# Replacements in a minibinder against RimM

The binder covered a largely hydrophobic patch on ribosome maturation factor RimM from Paracholeplasma. Strands bearing leucine, methionine, valine and proline formed the patch, together with neighboring loops and a few polar and charged side chains. All structures and binding outcomes here were computed by a prediction model, and none was measured in an experiment.

Target sequence: MSYEIGRMINTHGIRGEVKVKTDSDFDRFVVGKTVYLFDKEEKREFTIKAVRKFNQGLIIKFQGIDDINDIEYLKGSLIYTDEKPVLKEDEYHYKDLIGLNVYNKNNELIGIVNDVMDVPQGHLLQVKTSEKMVLIPFVSAFIKEINDQSIKIEEIEGLL

Starting binder sequence: GFMDKNGKILTPEEAFIAAVFILNEAIEKDPALLERAKKMGPEEYLEMPRRQMVAKGYTYLPQ

Structure prediction before any mutation:
């Protein structure tokens, strides 16, 4: 099963490094791991030798790729892995939380996630309740369960 | 970070939770605050709670 994890948007320099765009919250590009791109229908596998941040994306070096001519033909291609996404209780693709129903531990509907805000300290859920907008810190003290349709929270007196 | 009135240094998570409580209180009193803060950026979201935490007796401990 292949999972799309990014896109090679351009080369970087002449030594075979590549610029990669990926969703910002998960590091699926790990030194020693194998990824693959397609040259049309032909699968091309690459092992990651180095990863560094650059602006809003990544610069990646592949093992054995030391010349721009060995990688340039894959410009614009999607990058895949066979590794399933590891979703821990505190690791989520935050944009997918927007629109989820929010329930308390008694399974009572509190509201709907209207937005997810990225602040230096972490993430905040903006939840639209029947009466007001409430910010809830996305931390294990409050967030008890998450699935593809709902979030269960610990209700805190004075916050809701 | 922050230190409470008893000299306990808050963990980053505890300070974050406290700041968010203060921010929600401010938004309840002035609902337009959230929209203004979103236009100014994420640092603006929490600048006022930092000042309010100090006003409530927390001690700010810069790094």
């Amino acid at each position: 099963m292949s999972y799309e994890i990014g896109r090679m948007i351009n080369t970087h320099g002449i030594r075979g490094e590549v610029k990669v765009k990926t969703d910002s919250d998960f590091d699926r590009f790990v030194v020693g791991k194998t990824v693959y791109l397609f040259d049309k229908e032909e699968k091309r596998e690459f092992t990651i030798k180095a990863v560094r941040k650059f602006n809003q994306g990544l610069i990646i070096k592949f093992q054995g790729i030391d010349d721009i001519n060995d990688i340039e033909y894959l410009k614009g291609s999607l990058i895949y892995t066979d590794e399933k996404p590891v979703l821990k209780e505190d690791e989520y693709h935050y944009k997918d939380l927007i629109g989820l129903n929010v329930y308390n531990k008694n399974n009572e509907l509190i509201g709907i996630v209207n937005d997810v805000m990225d602040v230096p300290q972490g993430h905040l859920l903006q939840v639209k309740t029947s009466e007001k907008m409430v910010l809830i810190p996305f931390v294990s003290a409050f967030i008890k369960e998450i699935n593809d349709q709902s979030i269960k929270i610990e209700e805190i007196e004075g916050l809701l | 970070g922050f230190m409470d009135k008893n000299g306990k240094i808050l963990t980053p998570e505890e300070a974050f939770i406290a700041a968010v409580f203060i921010l929600n209180e401010a938004i309840e009193k002035d609902p337009a605050l959230l929209e203004r803060a979103k236009k100014m950026g994420p640092e603006e979201y929490l600048e006022m709670p930092r000042r309010q935490m100090v006003a409530k007796g927390y001690t700010y401990l810069p790094q």

The binder had 63 residues, so every residue numbered above 100 belongs to the target. Its helix 1 lay across target Leu124, Leu135 and Pro137, helix 2 reached Asp115, Met117 and Gln126, and helix 3 met the loop at Val119. The starting design served as the first running best.

## 1. Mutant F21W

F21W enlarged binder Phe21 in helix 1, which rested against target Phe142, Ile156 and Leu159. The predicted outcome for binding was essentially no change, and the replacement was not kept. Trp21 touched Leu160 instead, apparently trading one hydrophobic contact site for another of similar value.

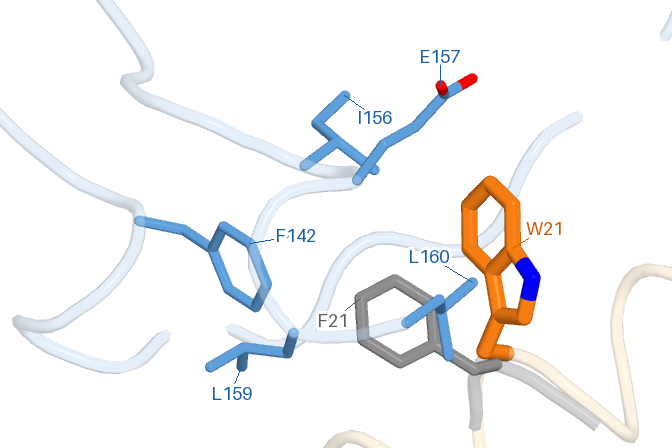
F21W is shown with the old side chain in gray, the new one in orange, and target Phe142, Ile156, Glu157, Leu159 and Leu160 in blue. Each close-up shows one of several predicted models, with close polar atoms joined by dashes; only those that persist from model to model count as bonds in the text.

## 2. Mutant A19F

A19F put a ring on binder Ala19, a helix 1 residue with no steady target contact. In summary, the prediction was an improvement, and this mutant became the running best. Phe19 made no lasting contact either, but binder Tyr45 gained packing against target Pro120 and a backbone hydrogen bond to Gln121. The ring may have acted indirectly by settling helix 3.

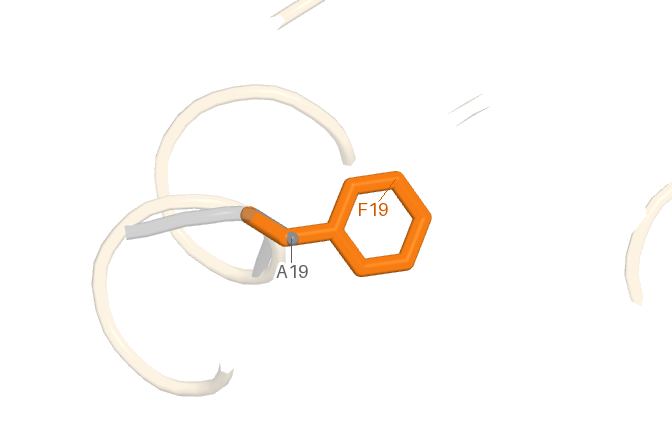
A19F is shown with no target residue near enough to be drawn.

## 3. Mutant N24L

N24L replaced binder Asn24 in helix 1, which hydrogen-bonded to the backbone of target Leu135 and touched Leu135 and Leu159. The model's estimate was that binding weakened greatly, so Asn24 stayed. The mutant could not be placed reliably on the target. Leucine is similar in size but has no amide, and probably left a backbone group on the target strand without a partner.

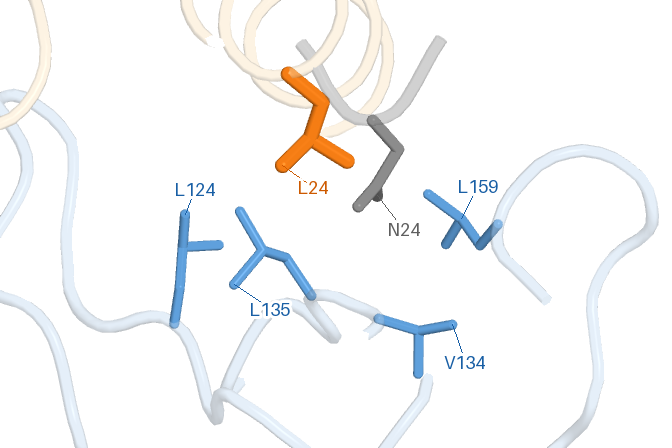
N24L is shown with target Leu124, Val134, Leu135 and Leu159.

## 4. Mutant F21A

F21A removed the ring of binder Phe21, which now lay against target Ile156 and Leu159. When it was introduced into the running best, predicted binding held steady, and the replacement was set aside. Ala21 only grazed Leu159, which suggested that the ring's contacts contributed little.

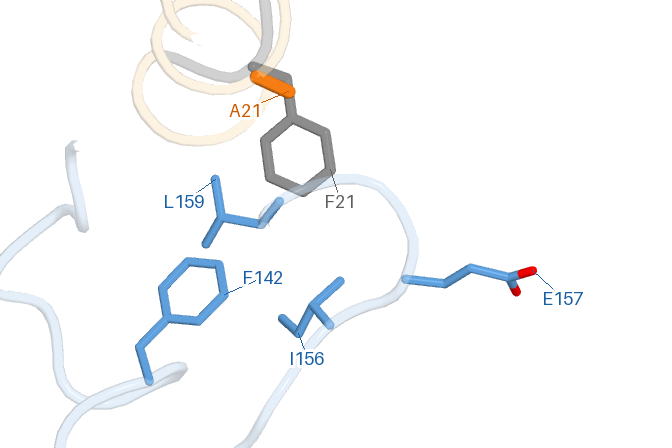
F21A is shown with target Phe142, Ile156, Glu157 and Leu159.

## 5. Mutant F16K

F16K placed a charge at binder Phe16 in helix 1, whose ring sat among target Val119, Gln121, Gly122, Leu124, Pro137 and Val139. This replacement sharply weakened predicted binding and was dropped. No dependable bound arrangement emerged. The likely cost was losing the ring and forcing a charged group into a mostly nonpolar pocket.

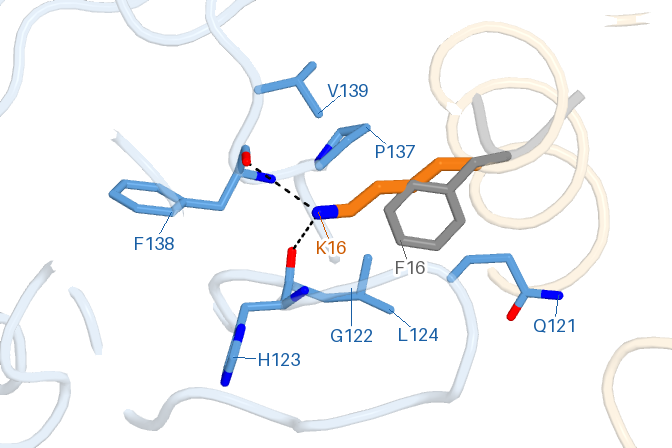
F16K is shown with target Gln121, Gly122, His123, Leu124, Pro137, Phe138 and Val139.

## 6. Mutant F21K

F21K put lysine in place of binder Phe21, next to target Ile156 and Leu159. It was flagged as neutral for predicted affinity and was not kept. Lys21 still leaned on Leu159. Unlike position 16, this site was presumably open enough for the charged tip to stay in water.

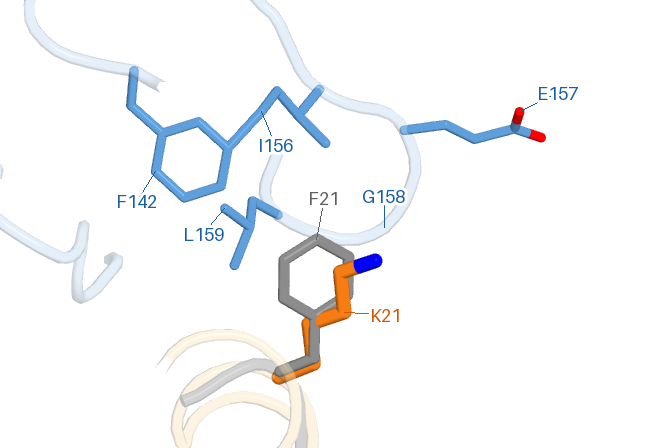
F21K is shown with target Phe142, Ile156, Glu157, Gly158 and Leu159.

## 7. Mutant F21Y

F21Y added a hydroxyl to the binder ring that touched target Ile156 and Leu159. The computed outcome for binding was no real change, so Phe21 remained. Tyr21 preserved both contacts. With aromatic, small and charged residues all faring alike, position 21 appeared peripheral.

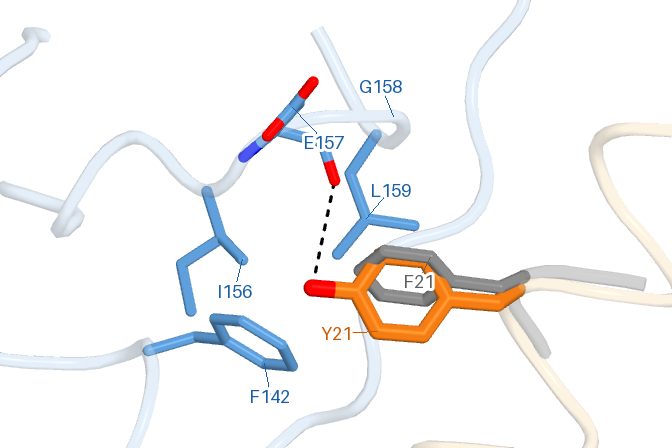
F21Y is shown with target Phe142, Ile156, Glu157, Gly158 and Leu159.

## 8. Mutant N24Q

N24Q lengthened binder Asn24, the hydrogen-bond partner of the target Leu135 backbone, by one methylene. The prediction amounted to a setback, and the replacement was dropped.

Gln24 bonded to the backbones of both Met133 and Leu135 and touched Val134. Elsewhere, binder Val20 lost target Leu124, Phe21 lost Ile156, and Leu34 moved from Leu135 to Met117, while Tyr45 gained contact with Asp118 and a hydrogen bond to the Val119 backbone. The longer amide probably shifted the binder, at a cost the added bonds did not repay.

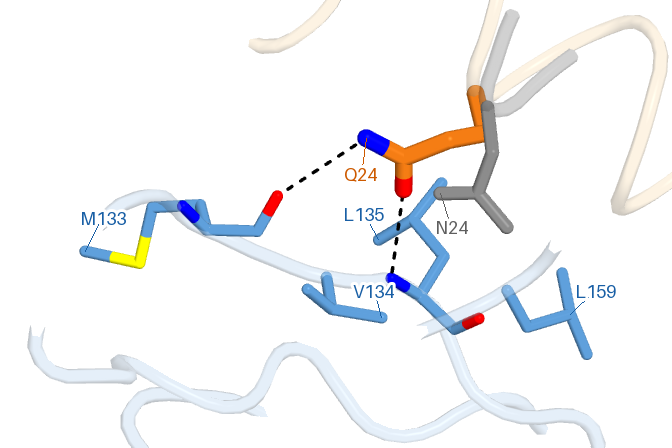
N24Q is shown with target Met133, Val134, Leu135 and Leu159.

## 9. Mutant Y45W

Y45W enlarged binder Tyr45 in helix 3, which lay on target Val119 and Pro120 and made a backbone hydrogen bond to Gln121. The model's estimate was that binding strengthened, and Y45W joined A19F in the running best. Trp45 kept those contacts and also reached Met117. Its broader ring likely covered more nonpolar surface where the target strand met the loop.

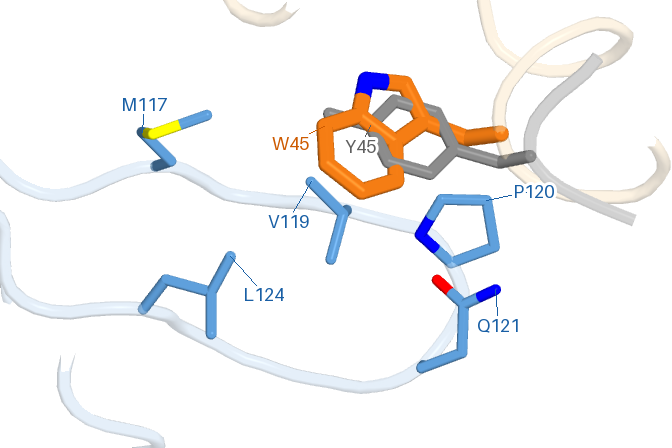
Y45W is shown with target Met117, Val119, Pro120, Gln121 and Leu124.

## 10. Mutant N24S

N24S shortened binder Asn24, which touched target Leu135 and bonded to its backbone. When it entered the running best, predicted binding declined, so Asn24 was retained. Ser24 lost the hydrogen bond and only brushed Leu135 and Leu159, and binder Leu34 lost contact with Met133. Taken with leucine and glutamine, this suggested that the site needed a polar group at asparagine's particular reach.

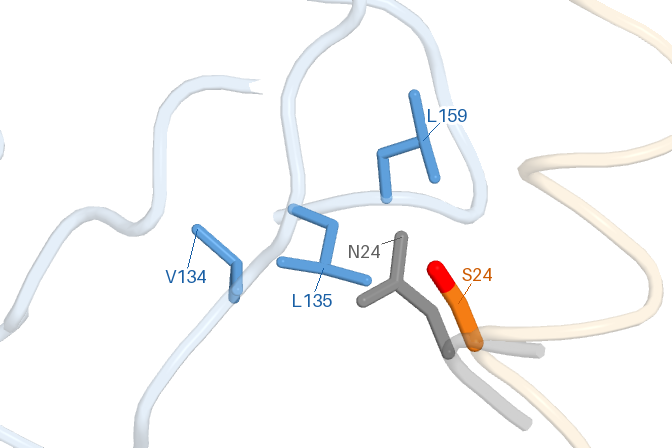
N24S is shown with target Val134, Leu135 and Leu159.

## 11. Mutant I17V

I17V trimmed binder Ile17 in helix 1, which contacted target Val139 and Phe142. This replacement left predicted binding about as it was and was not adopted. Val17 kept only Phe142, so the contact with Val139 seemed dispensable at this position.

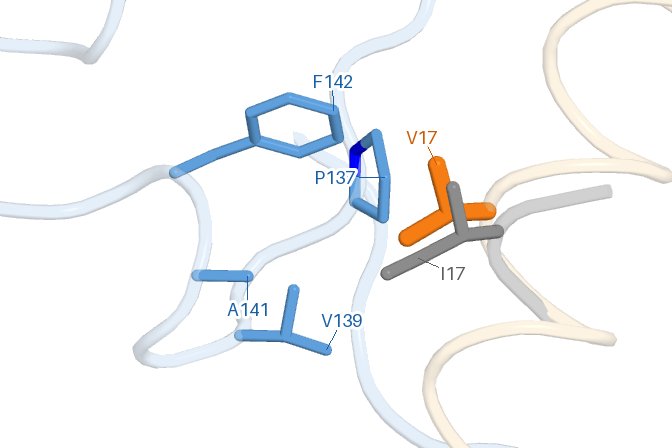
I17V is shown with target Pro137, Val139, Ala141 and Phe142.

## 12. Mutant L23P

L23P introduced proline at binder Leu23, which rested on target Leu135 from helix 1. It was flagged as a large loss of predicted affinity and was discarded. Pro23 scarcely reached Leu135, and binder Lys38 lost its hydrogen bond to Gln126, although Phe16 gained contact with Val139 and Trp45 with Leu124. Proline lacks the backbone NH that a helix relies on, so it probably distorted helix 1 as well as removing packing.

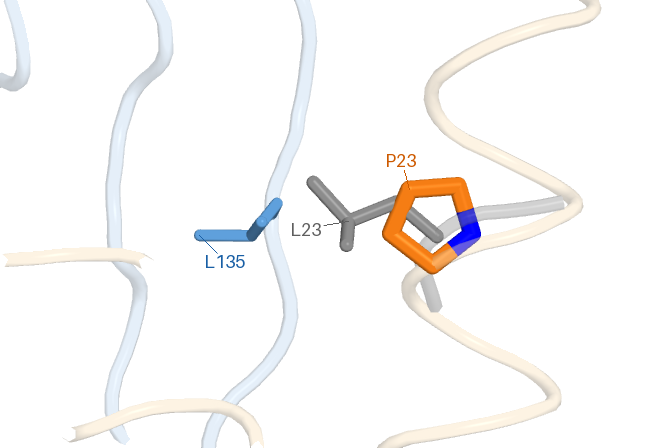
L23P is shown with target Leu135.

## 13. Mutant L46Y

L46Y changed binder Leu46 in helix 3, which by then only skimmed target Pro120 and Gln121. The modelled outcome for binding was no appreciable change, and Leu46 stayed. Tyr46 settled against Pro120, but that loop contact may have been too exposed to add much.

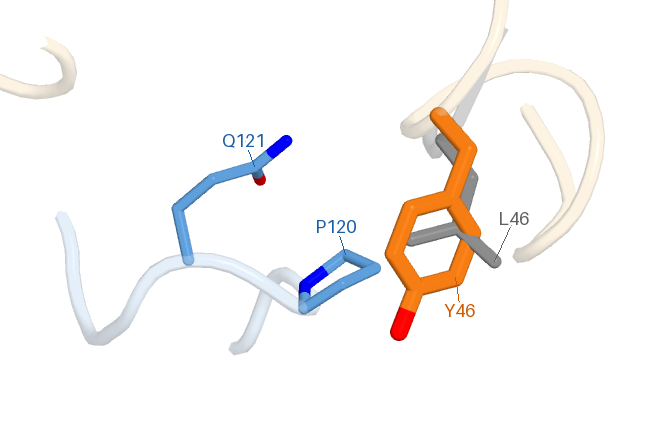
L46Y is shown with target Pro120 and Gln121.

## 14. Mutant E13D

E13D shortened binder Glu13 in helix 1, which touched target Val139. In summary, the prediction was neutral, and the replacement was not carried forward. Asp13 preserved both the charge and the contact, so the extra length appeared unimportant.

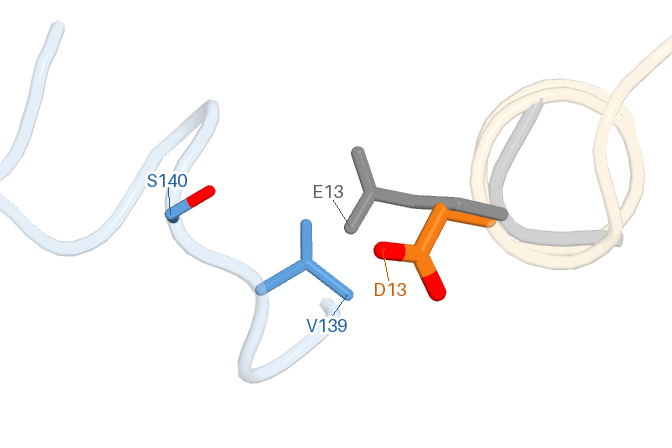
E13D is shown with target Val139 and Ser140.

## 15. Mutant P49E

P49E replaced binder Pro49 in helix 3, which made only faint contact with target Gln121. The model's estimate was stronger binding, and P49E joined A19F + Y45W in the running best.

Glu49 hydrogen-bonded to Gln121. Binder Trp45 exchanged its backbone bond to Gln121 for one from its side chain and gained contact with Leu124, while Phe16 gained Val139 and Leu34 lost Gln126 and Met133. The benefit could have come from the new polar bond, from relieving the helix of a proline, or from both.

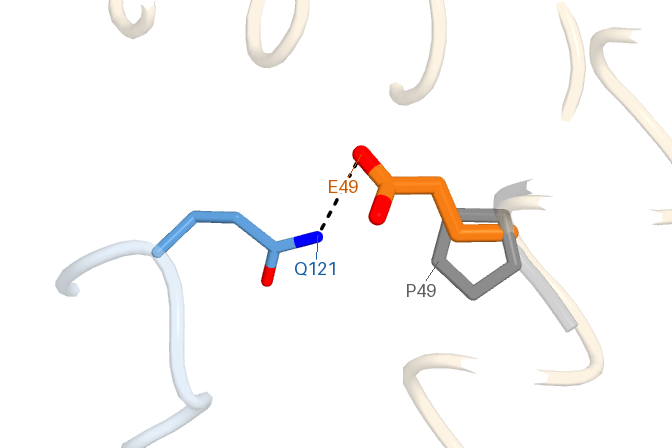
P49E is shown with target Gln121.

## 16. Mutant F16W

F16W enlarged binder Phe16, which sat among target Val119, Gln121, Leu124, Pro137 and Val139. When it was introduced, predicted binding held steady, and Phe16 was retained. Trp16 kept all of those partners except Val139, and binder Leu34 regained Met133. The pocket seemed to accept either aromatic ring, in contrast to lysine.

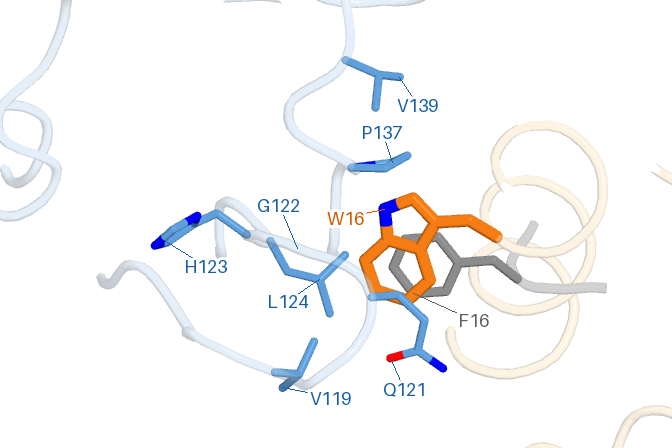
F16W is shown with target Val119, Gln121, Gly122, His123, Leu124, Pro137 and Val139.

## 17. Mutant E44A

E44A removed the charge of binder Glu44, a helix 3 residue without a persistent target contact. This replacement left modelled binding much as it was and was not kept. Ala44 had no steady partner either, consistent with a position outside the interface.

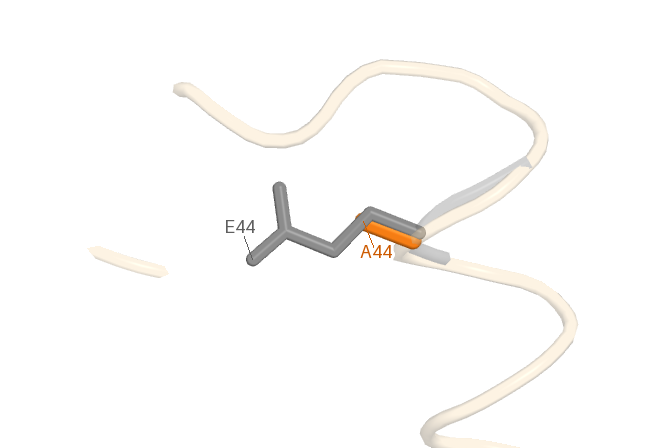
E44A is shown with no target residue close enough to appear.

## 18. Mutant K38E

K38E reversed the charge of binder Lys38 in helix 2, which formed a salt bridge with target Asp115, lay against Met117 and hydrogen-bonded to Gln126. It was flagged as making little difference to predicted affinity, and Lys38 stayed. Glu38 put a like charge near Asp115 but kept the other contacts, and binder Leu34 regained Met133. The salt bridge may have been worth little because water screened the charges.

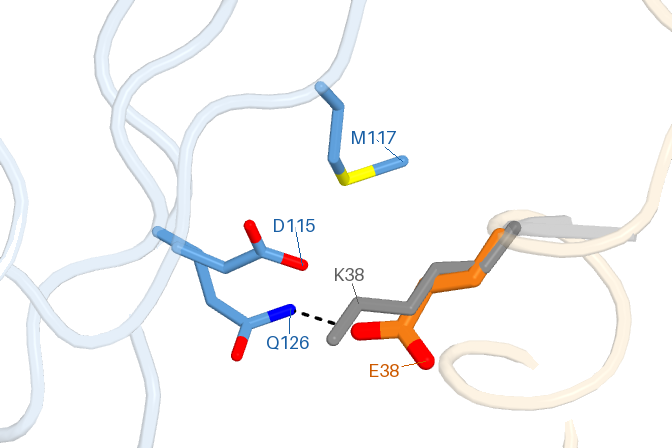
K38E is shown with target Asp115, Met117 and Gln126.

## The resulting design and the target's preferences

The best design overall was A19F + Y45W + P49E. Its predicted binding was far better than that of the start, and its interface was modelled with confidence.

Final binder sequence: GFMDKNGKILTPEEAFIAFVFILNEAIEKDPALLERAKKMGPEEWLEMERRQMVAKGYTYLPQ

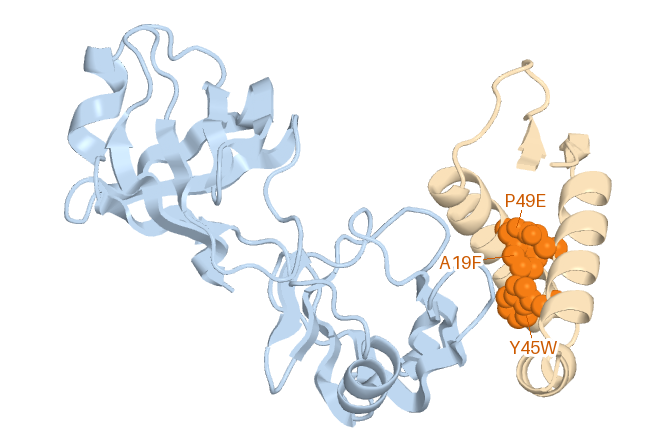
The whole final complex is shown with the target in pale blue, the binder in pale orange, and the side chains of A19F + Y45W + P49E as orange spheres.

The predictions favored an intact helix 1 with two anchors: an aromatic residue at binder position 16, in the pocket around target Leu124 and Pro137, and asparagine at 24, bonded to the Leu135 backbone. Binder Val20, Leu23 and Ile27 supplied hydrophobic contact around Leu135, although Val20 and Ile27 were never varied. On helix 3, the predictions favored tryptophan at 45, spread over target Met117, Val119, Pro120 and Leu124, and glutamate at 49, paired with Gln121. Phenylalanine at 19 also helped, apparently indirectly.

Binder position 21 accepted every side chain tried, and the single replacements at 13, 17, 38, 44 and 46 made little predicted difference. The predictions argued against lysine in the pocket at 16, proline within the helix at 23, and a longer, shorter or nonpolar substitute for Asn24.